# Side-chain swaps in an antibody Fv against a Pseudomonadaceae MmgE/PrpD family protein

The target was an MmgE/PrpD family protein from Pseudomonadaceae, possibly a single domain of it.

Target sequence: MQFDPNTAIVKAVELTTAHLTKPDMQLLQSLADQYAASSVPPTVMAHLYGAVIAIGALTVEAIKAAGCSSQLGAILDGCLRDGEVMYLAFDSTGPFVEGLEEFDW

Starting Fv, numbered sequentially along each chain: VH: EVKLLESGGGLVKPGGSLKLSCTASGITFDFIFDSWVRQIPEKRLEWVASIIVGTATYYPDSVAGRFTISRDNVRNILYLQMSSLRSEDTALYYCARGDYLKYWGQGTLVTVSS VL: DIVMTQAAFSNPVTLGTSASISCRSTKSIPSNRYYSYLYWYLQKPGQSPQLLIYQTSNRASGVPNRFSSSGSGTDFTLRISRVEAEDVGVYYCAQFSEGRWTFGGGTKLEIK

Computed backbone of the complex, before any changes:
């Protein structure tokens, strides 16, 4: 049996962490710690150079309730509105998107 | 094993106030999602309050301005402060906590009557 | 505002046969490619509600595989194959959006 990766591909959006404020990255780390501590499979995962968010109504609302920037809120809303995006990844080497603010921290 | 226990229900006159509590045992973490849901016996469930990440609060119009949800993060106790109570607030009040409202207590009965 | 509608009673079923419970929303439920963010709860007589299904089709821990659920957009169905006596109770659908939970009116499963 040969594994065919096209049978299990999901849509993800990847962006540079430069589109996050420092408080945004801090709140993503805090939520990731809470999810990990709860023994529930992670829906927000964070590490030194980025974060991965499983897009869904609950994760988006938790990030907004934690006080995310208006830009992160808009990015999350766009991913949720798309209906096909499963994951939003921020990575220090991720792509820049024209029209989004860049933060230096 | 996670267990939730509500307390603070009782008989109160219209216009009165009551504060409900929900304690949690068997956990080593803070809930991200915390809610109160009420039910008139043999009637539908009605969501009445949520607090998310211990800070952001949400209410339906039926209780907005009269109910306040809060959480003691140190003791992991969820509260519902109810004010200006009306007869239609008579119900069994459940705390429902966790992702997907996974954990429910047994409920505490609030009766608003003259 | 989203309204979740359920019939108050299922058609009565004979033990060992299947039952279906419908849930309809006034607006499309938030979703991704694979799931709508719709939940099912069972309230057995004299008990608190318990989570049965999350994200349309995922069974909560300990829920038997004779429970399944499907649907998209505004129409969702919970199916119970081989109904057992302990399945008696009221089944609620629910959705979460913008910080708010909305429950359906509940459907009571009846056995002949």
């Amino acid at each position: 049996m040969q594994f065919d990766p096209n049978t299990a591909i999901v849509k993800a959006v990847e962006l540079t962490t430069a589109h996050l404020t420092k408080p945004d990255m801090q709140l993503l780390q805090s939520l990731a710690d809470q999810y990990a501590a709860s023994s529930v499979p992670p829906t927000v995962m964070a590490h030194l150079y980025g974060a991965v968010i499983a897009i869904g109504a609950l994760t988006v609302e938790a990030i907004k309730a934690a006080g995310c920037s208006s830009q992160l809120g808009a990015i999350l809303d766009g991913c949720l509105r798309d209906g096909e995006v499963m994951y939003l990844a921020f990575d220090s080497t991720g792509p820049f998107v024209e029209g989004l603010e860049e933060f230096d921290w | 094993e996670v267990k939730l226990l509500e307390s603070g229900g009782g008989l109160v006159k219209p216009g009165g106030s009551l504060k409900l509590s929900c304690t949690a045992s068997g956990i080593t973490f803070d809930f991200i999602f915390d809610s109160w849901v009420r039910q008139i016996p043999e009637k539908r469930l009605e969501w009445v309050a949520s607090i998310i990440v211990g800070t952001a609060t949400y209410y339906p119009d039926s209780v907005a301005g009269r109910f306040t949800i809060s959480r003691d993060n140190v003791r992991n106790i969820l509260y519902l402060q109810m004010s200006s109570l009306r007869s239609e607030d008579t119900a069994l009040y459940y705390c429902a906590r966790g992702d997907y409202l996974k954990y429910w207590g047994q409920g505490t009965l609030v009766t608003v009557s003259s | 505002d989203i309204v979740m509608t359920q019939a108050a009673f299922s058609n009565p079923v004979t033990l060992g046969t299947s039952a279906s419970i419908s849930c309809r929303s006034t607006k499309s439920i938030p979703s991704n490619r694979y799931y709508s963010y719709l939940y099912w709860y069972l309230q057995k007589p004299g008990q608190s509600p318990q989570l049965l299904i999350y994200q349309t089709s995922n069974r909560a821990s300990g829920v038997p595989n004779r429970f399944s659920s499907s649907g998209s957009g505004t129409d969702f169905t919970l199916r119970i194959s081989r109904v057992e006596a302990e399945d008696v109770g009221v089944y609620y659908c629910a959705q979460f959006s913008e910080g708010r939970w909305t429950f359906g009116g509940g459907t009571k499963l009846e056995i002949k």

All structures and outcomes below were computed, and none was confirmed by experiment.

## 1. Heavy A56K and light F96I

In the starting template, heavy Ala56 (CDR-H2) rested on the target's Ala65, and light Phe96 (CDR-L3) covered its Ala57, Leu58 and Glu61. Swapping them for lysine and isoleucine greatly loosened the predicted grip. No reliable pose emerged, and the template was kept. Crowding by lysine or loss of the broad aromatic face could have been responsible.

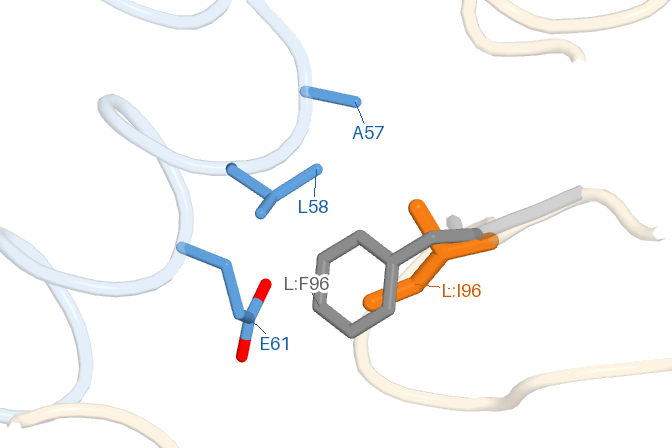
Light F96I, laid onto the template's pose near target Ala57, Leu58 and Glu61, with the old side chain gray, the new one orange and target residues blue. In every panel, a dashed line is a polar contact in that particular model; some don't hold up in repeat predictions, and the text doesn't count them.

## 2. Heavy D99I and light G99H

Heavy Asp99 (CDR-H3) lay against the target's Val40, while light Gly99 (CDR-L3) grazed its Glu61. The mutant with isoleucine and histidine at these positions looked like a large step backward in the model. It could not be placed with confidence and was dropped. Removing a charge and enlarging a glycine could each have disturbed a loop.

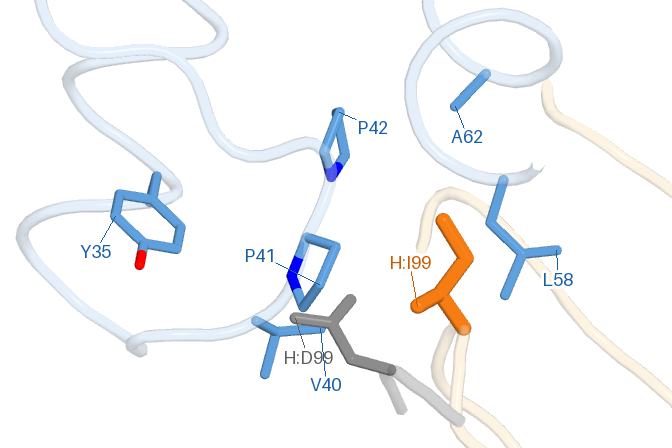
Heavy D99I with target Tyr35, Val40 and Leu58.

## 3. Light S31K and light R33P

In CDR-L1, light Ser31 skimmed the target's Leu80 and Gly83. Light Arg33 shared a backbone hydrogen bond with that glycine and a salt bridge with target Glu84. The predicted effect of the two swaps was to strengthen binding, and the variant became the template.

Light Lys31 took over the salt bridge, while light Pro33 settled against target Glu84 and Met86. The pair plausibly preserved the charge pairing while stiffening the loop, although neither swap could be credited alone.

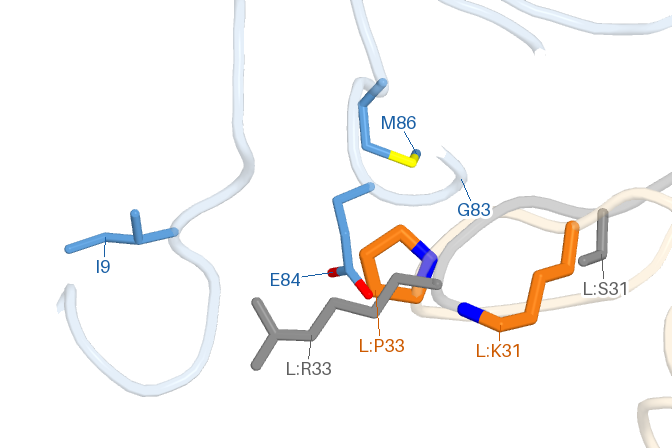
Light S31K and R33P with target Gly83, Glu84 and Met86.

## 4. Heavy A56S and heavy Y103F

Heavy Ala56 touched the target's Ala65, and heavy Tyr103 (CDR-H3) was hydrogen-bonded to its Ser39. The binder gained a hydroxyl at the first position and lost one at the second. Its modelled grip loosened, so the template stood.

Heavy Ser56 added a hydrogen bond to the backbone of target Ala65, but heavy Phe103 only brushed target Ser39. The new bond may not have repaid the lost one, or serine may have carried its own cost.

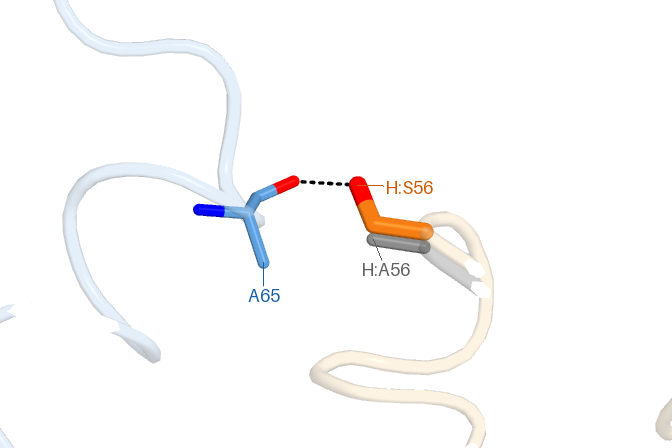
Heavy A56S with target Ala65.

## 5. Light G99Y

Light Gly99, in fleeting contact with the target's Glu61, was swapped for tyrosine. This mutant looked like a severe setback for predicted binding and was discarded. No dependable pose was found. Together with the histidine in round 2, this suggested that the position lacked room for a ring or needed glycine's backbone freedom.

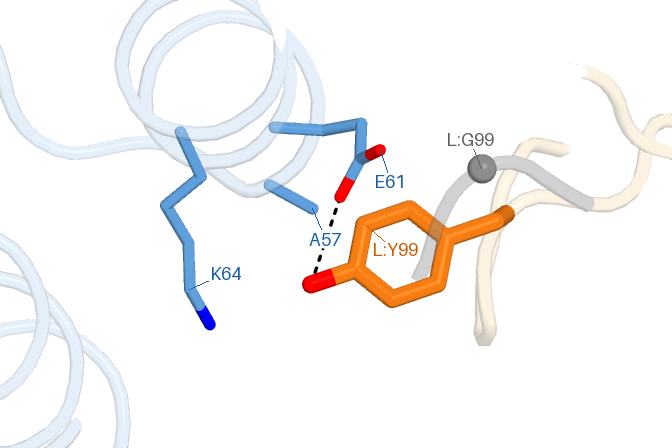
Light G99Y with target Ala57, Glu61 and Lys64.

## 6. Heavy Y103R and light Y34W

Heavy Tyr103 formed a hydrogen bond with the target's Ser39, and light Tyr34 (CDR-L1) leaned on its Val10 and Met86. Introducing arginine and tryptophan, respectively, was predicted to weaken binding sharply. The pose became uncertain and the template was retained. Arginine may have been a poor substitute for the phenol, or the indole too large for its nonpolar patch.

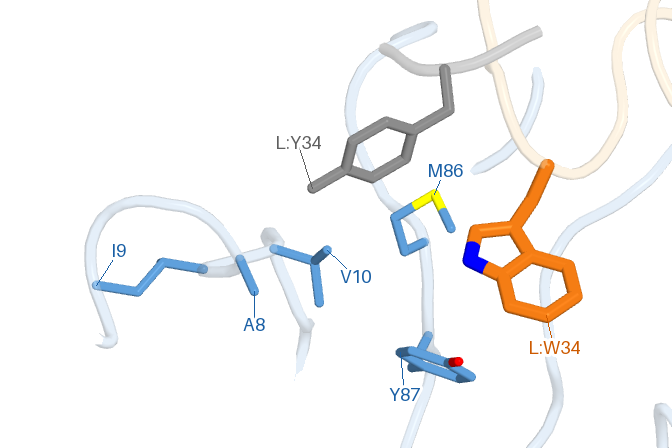
Light Y34W, laid onto the template's pose near target Ile9, Val10 and Met86.

## 7. Heavy F33N and light Y37S

Heavy Phe33 (CDR-H1) sat on the target's Leu58 and Ala62. Light Tyr37 (CDR-L1) was hydrogen-bonded to the backbone of target Ile55 and lay across Gly56, Ala57 and Leu80 of the target. Both rings were swapped for small polar side chains, and the computed grip became far looser. The variant had no convincing pose and was dropped. Lost nonpolar cover was a possible cause, but it could not be assigned to either site.

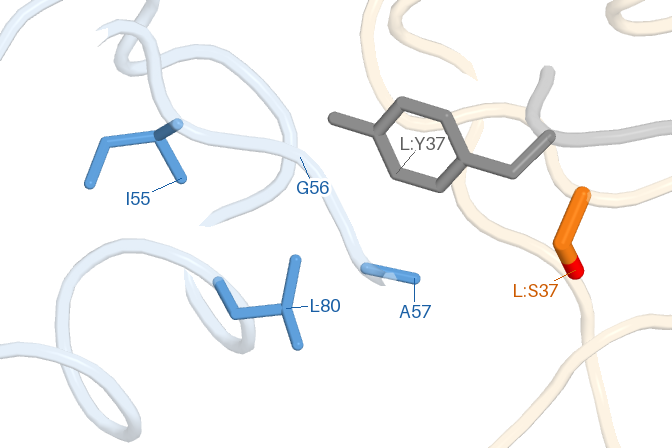
Light Y37S with target Ile55, Gly56, Ala57 and Leu80.

## 8. Heavy F29M and heavy Y100L

Heavy Phe29 (CDR-H1) rested on the target's Ala37 and Ser38, and heavy Tyr100 (CDR-H3) on its Leu58. The methionine and leucine mutant looked like a major step backward in predicted binding. Its position on the target was unresolved, and the template stayed. Both replacements were hydrophobic, so ring shape or size probably mattered at one site at least.

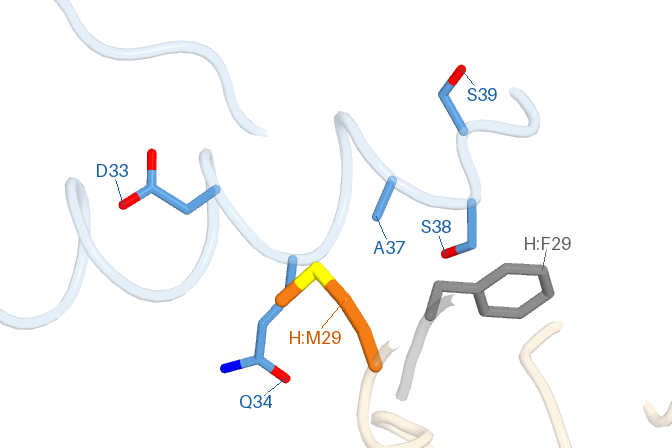
Heavy F29M with target Ala37, Ser38 and Ser39.

## 9. Heavy F29W and light Y37K

Heavy Phe29, beside the target's Ala37 and Ser38, became tryptophan. Light Tyr37, which bonded to the backbone of target Ile55 and covered its Gly56, Ala57 and Leu80, became lysine. The computed effect was to weaken binding greatly. No trustworthy pose remained, and neither swap was kept. An oversized ring or a misplaced positive charge could each have accounted for this.

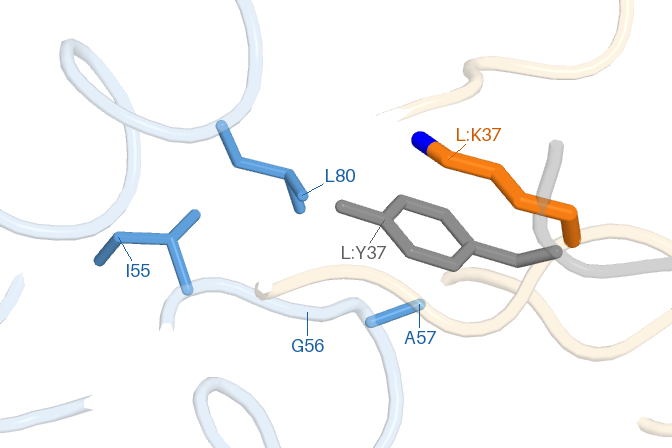
Light Y37K, laid onto the template's pose near target Ile55, Gly56, Ala57 and Leu80.

## 10. Heavy D99S

The binder was altered only at heavy Asp99, which abutted the target's Val40. With serine there, its predicted grip loosened drastically. The model gave no settled pose, and the template was unchanged.

Contact with a valine did not explain this sensitivity. Since the isoleucine variant of round 2 also fared badly, the carboxylate may have helped to hold CDR-H3 in shape.

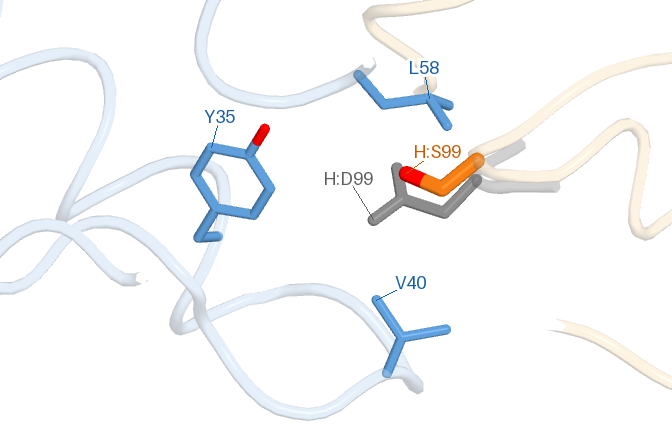
Heavy D99S, laid onto the template's pose near target Tyr35, Val40 and Leu58.

## 11. Light Y37D

Light Tyr37 hydrogen-bonded to the backbone of target Ile55 and spread over the target's Gly56, Ala57 and Leu80. The aspartate mutant looked like an improvement in predicted binding and became the template.

Light Asp37 packed against target Ala57 and formed a hydrogen bond to its backbone. That alanine lay at the start of a helix, where exposed amide groups tend to favor a negative charge. Such capping could explain why aspartate compensated for the ring. The serine and lysine tried earlier lacked this charge, although both had accompanied other swaps.

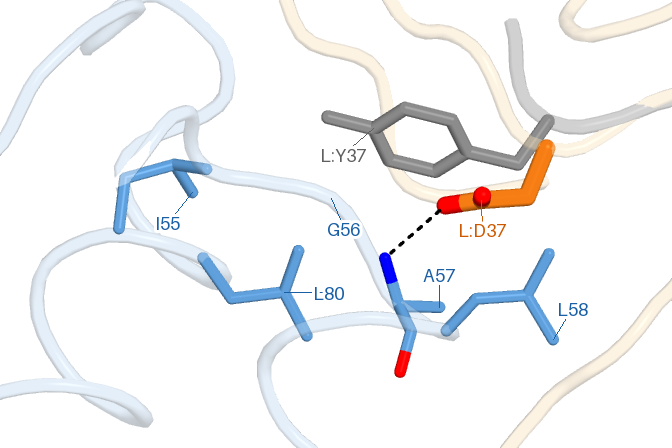
Light Y37D with target Ile55, Gly56, Ala57 and Leu58.

## 12. Light P33K

Light Pro33, which lay against the target's Glu84, was swapped for lysine. The predicted effect was to weaken binding, and proline was retained.

Light Lys33 kept that contact and restored the backbone hydrogen bond with target Gly83. Light Tyr34 and Tyr35 also gained bonds to the backbones of target Ile9 and Ile55, respectively. These additions did not explain the decline. Proline's restraint of the loop may have been worth more, consistent with the gain when arginine was replaced in round 3.

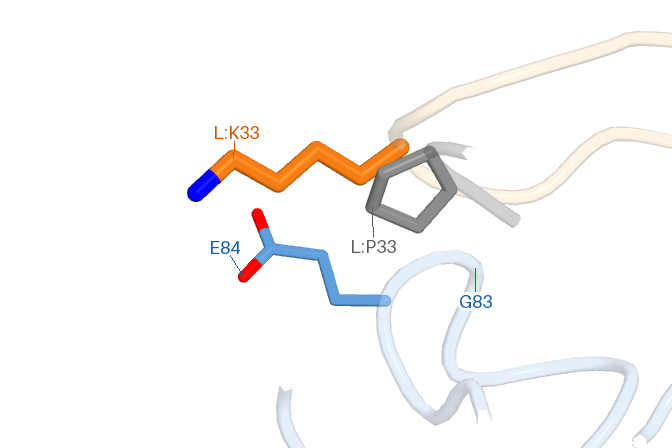
Light P33K with target Gly83 and Glu84.

## 13. Heavy I32L and heavy A56G

Heavy Ile32 (CDR-H1) nestled against the target's Gln34 and Tyr35, and heavy Ala56 against its Ala65. Swapping them for leucine and glycine left the modelled grip much looser. No credible pose was obtained, and the template stood. Glycine removed a methyl contact and could have made CDR-H2 too flexible, but this round alone could not separate that from the leucine's effect.

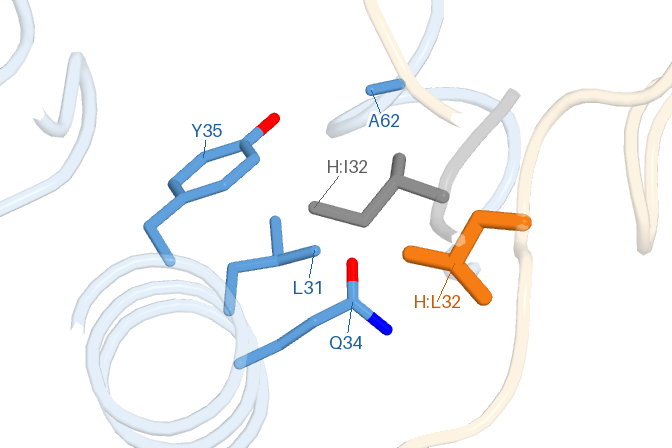
Heavy I32L with target Leu31, Gln34, Tyr35 and Ala62.

## 14. Heavy I32L and heavy L101H

Heavy Ile32, next to the target's Gln34 and Tyr35, was again swapped for leucine. Heavy Leu101 (CDR-H3), which had no persistent target contact, became histidine. In the model this mutant looked like a step forward, and it became the template.

Heavy Leu32 kept the same neighbors and heavy His101 made no lasting contact, so the contacts did not explain the gain. Leucine was evidently tolerated here, which pointed to A56G as the likelier liability in round 13.

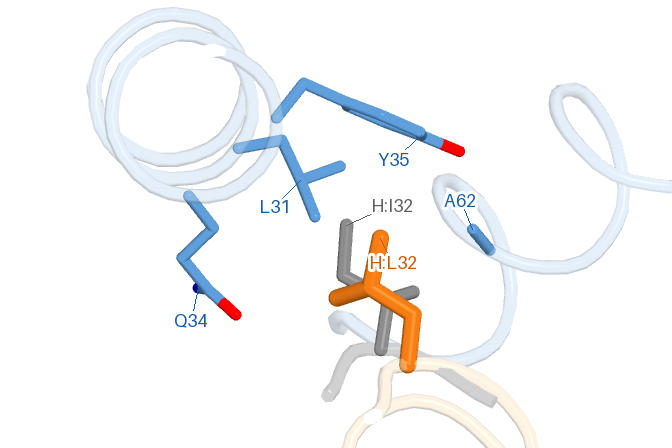
Heavy I32L with target Leu31, Gln34, Tyr35 and Ala62.

## 15. Heavy F33L and light Y39F

Heavy Phe33 pressed on the target's Leu58, which light Tyr39 (CDR-L1) only just reached. Swapping them for leucine and phenylalanine was predicted to weaken binding substantially. The variant lacked a reliable pose and was discarded. As in round 7, a large decline accompanied removal of the heavy Phe33 ring, although the lost tyrosine hydroxyl might also have mattered.

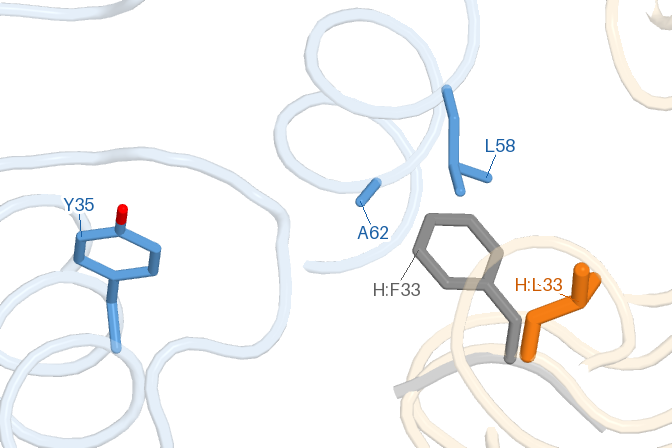
Heavy F33L with target Tyr35, Leu58 and Ala62.

## 16. Light F96V

Light Phe96 spanned the target's Ala57, Leu58 and Glu61. The binder was given valine at this position, and its predicted grip loosened. The template was kept.

Light Val96 reached only target Leu58. Heavy Phe33 picked up target Ala62, but heavy Tyr58 stopped packing against target Glu61. A small branched side chain apparently could not cover this helix face, in keeping with the isoleucine variant of round 1.

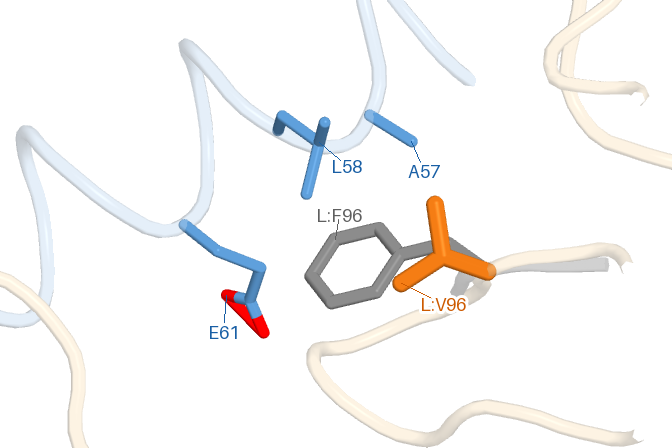
Light F96V with target Ala57, Leu58 and Glu61.

## 17. Heavy F29D

Heavy Phe29, by then resting on the target's Ser38 and Ser39, was swapped for aspartate. The mutant looked like a step backward in computed binding and was not adopted.

Heavy Asp29 made only glancing contact with target Ala37, Ser38 and Ser39. The site seemed to reward a ring lying across it more than a short polar group, and the earlier methionine and tryptophan variants had offered no better alternative.

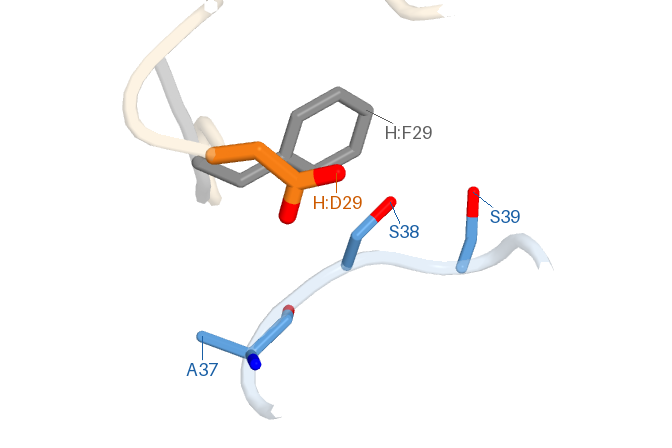
Heavy F29D with target Ala37, Ser38 and Ser39.

## Final design and target preferences

The best design was the template from round 14, carrying heavy I32L and L101H and light S31K, R33P and Y37D. It was predicted to bind far better than the starting Fv, with a confidently modelled interface.

Final sequence: VH: EVKLLESGGGLVKPGGSLKLSCTASGITFDFLFDSWVRQIPEKRLEWVASIIVGTATYYPDSVAGRFTISRDNVRNILYLQMSSLRSEDTALYYCARGDYHKYWGQGTLVTVSS VL: DIVMTQAAFSNPVTLGTSASISCRSTKSIPKNPYYSDLYWYLQKPGQSPQLLIYQTSNRASGVPNRFSSSGSGTDFTLRISRVEAEDVGVYYCAQFSEGRWTFGGGTKLEIK

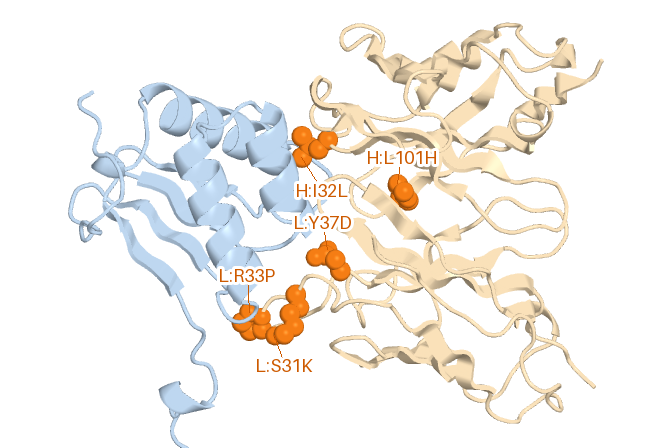
The final complex, with the target pale blue, the binder pale orange and side chains that differ from the start as orange spheres.

The predictions favored aromatic cover of the target helix from Ala57 to Ala66, supplied by light Phe96 and heavy Phe33, Tyr58 and Tyr100, with heavy Tyr58 also hydrogen-bonding to target Glu61. Heavy Ile52, Val53, Thr55 and Ala56 met this helix around target Ala65. At its start, the models preferred an acidic backbone partner, light Asp37, to tyrosine.

Along the target loop from Gly83 to Met86, the favored arrangement combined a positive charge at light 31, a rigid proline at light 33, and light Tyr34 against the methionine. From target Gln34 to Val40, it was phenylalanine at heavy 29, an aliphatic side chain at heavy 32 and aspartate at heavy 99.

Single swaps argued against a bulky ring at light 99, serine at heavy 99, lysine at light 33, and small replacements for light Phe96 or heavy Phe29. Paired swaps counselled caution, less conclusively, at heavy 33, 56, 100 and 103 and light 34 and 39. Additional hydrogen bonds alone did not ensure stronger predicted binding.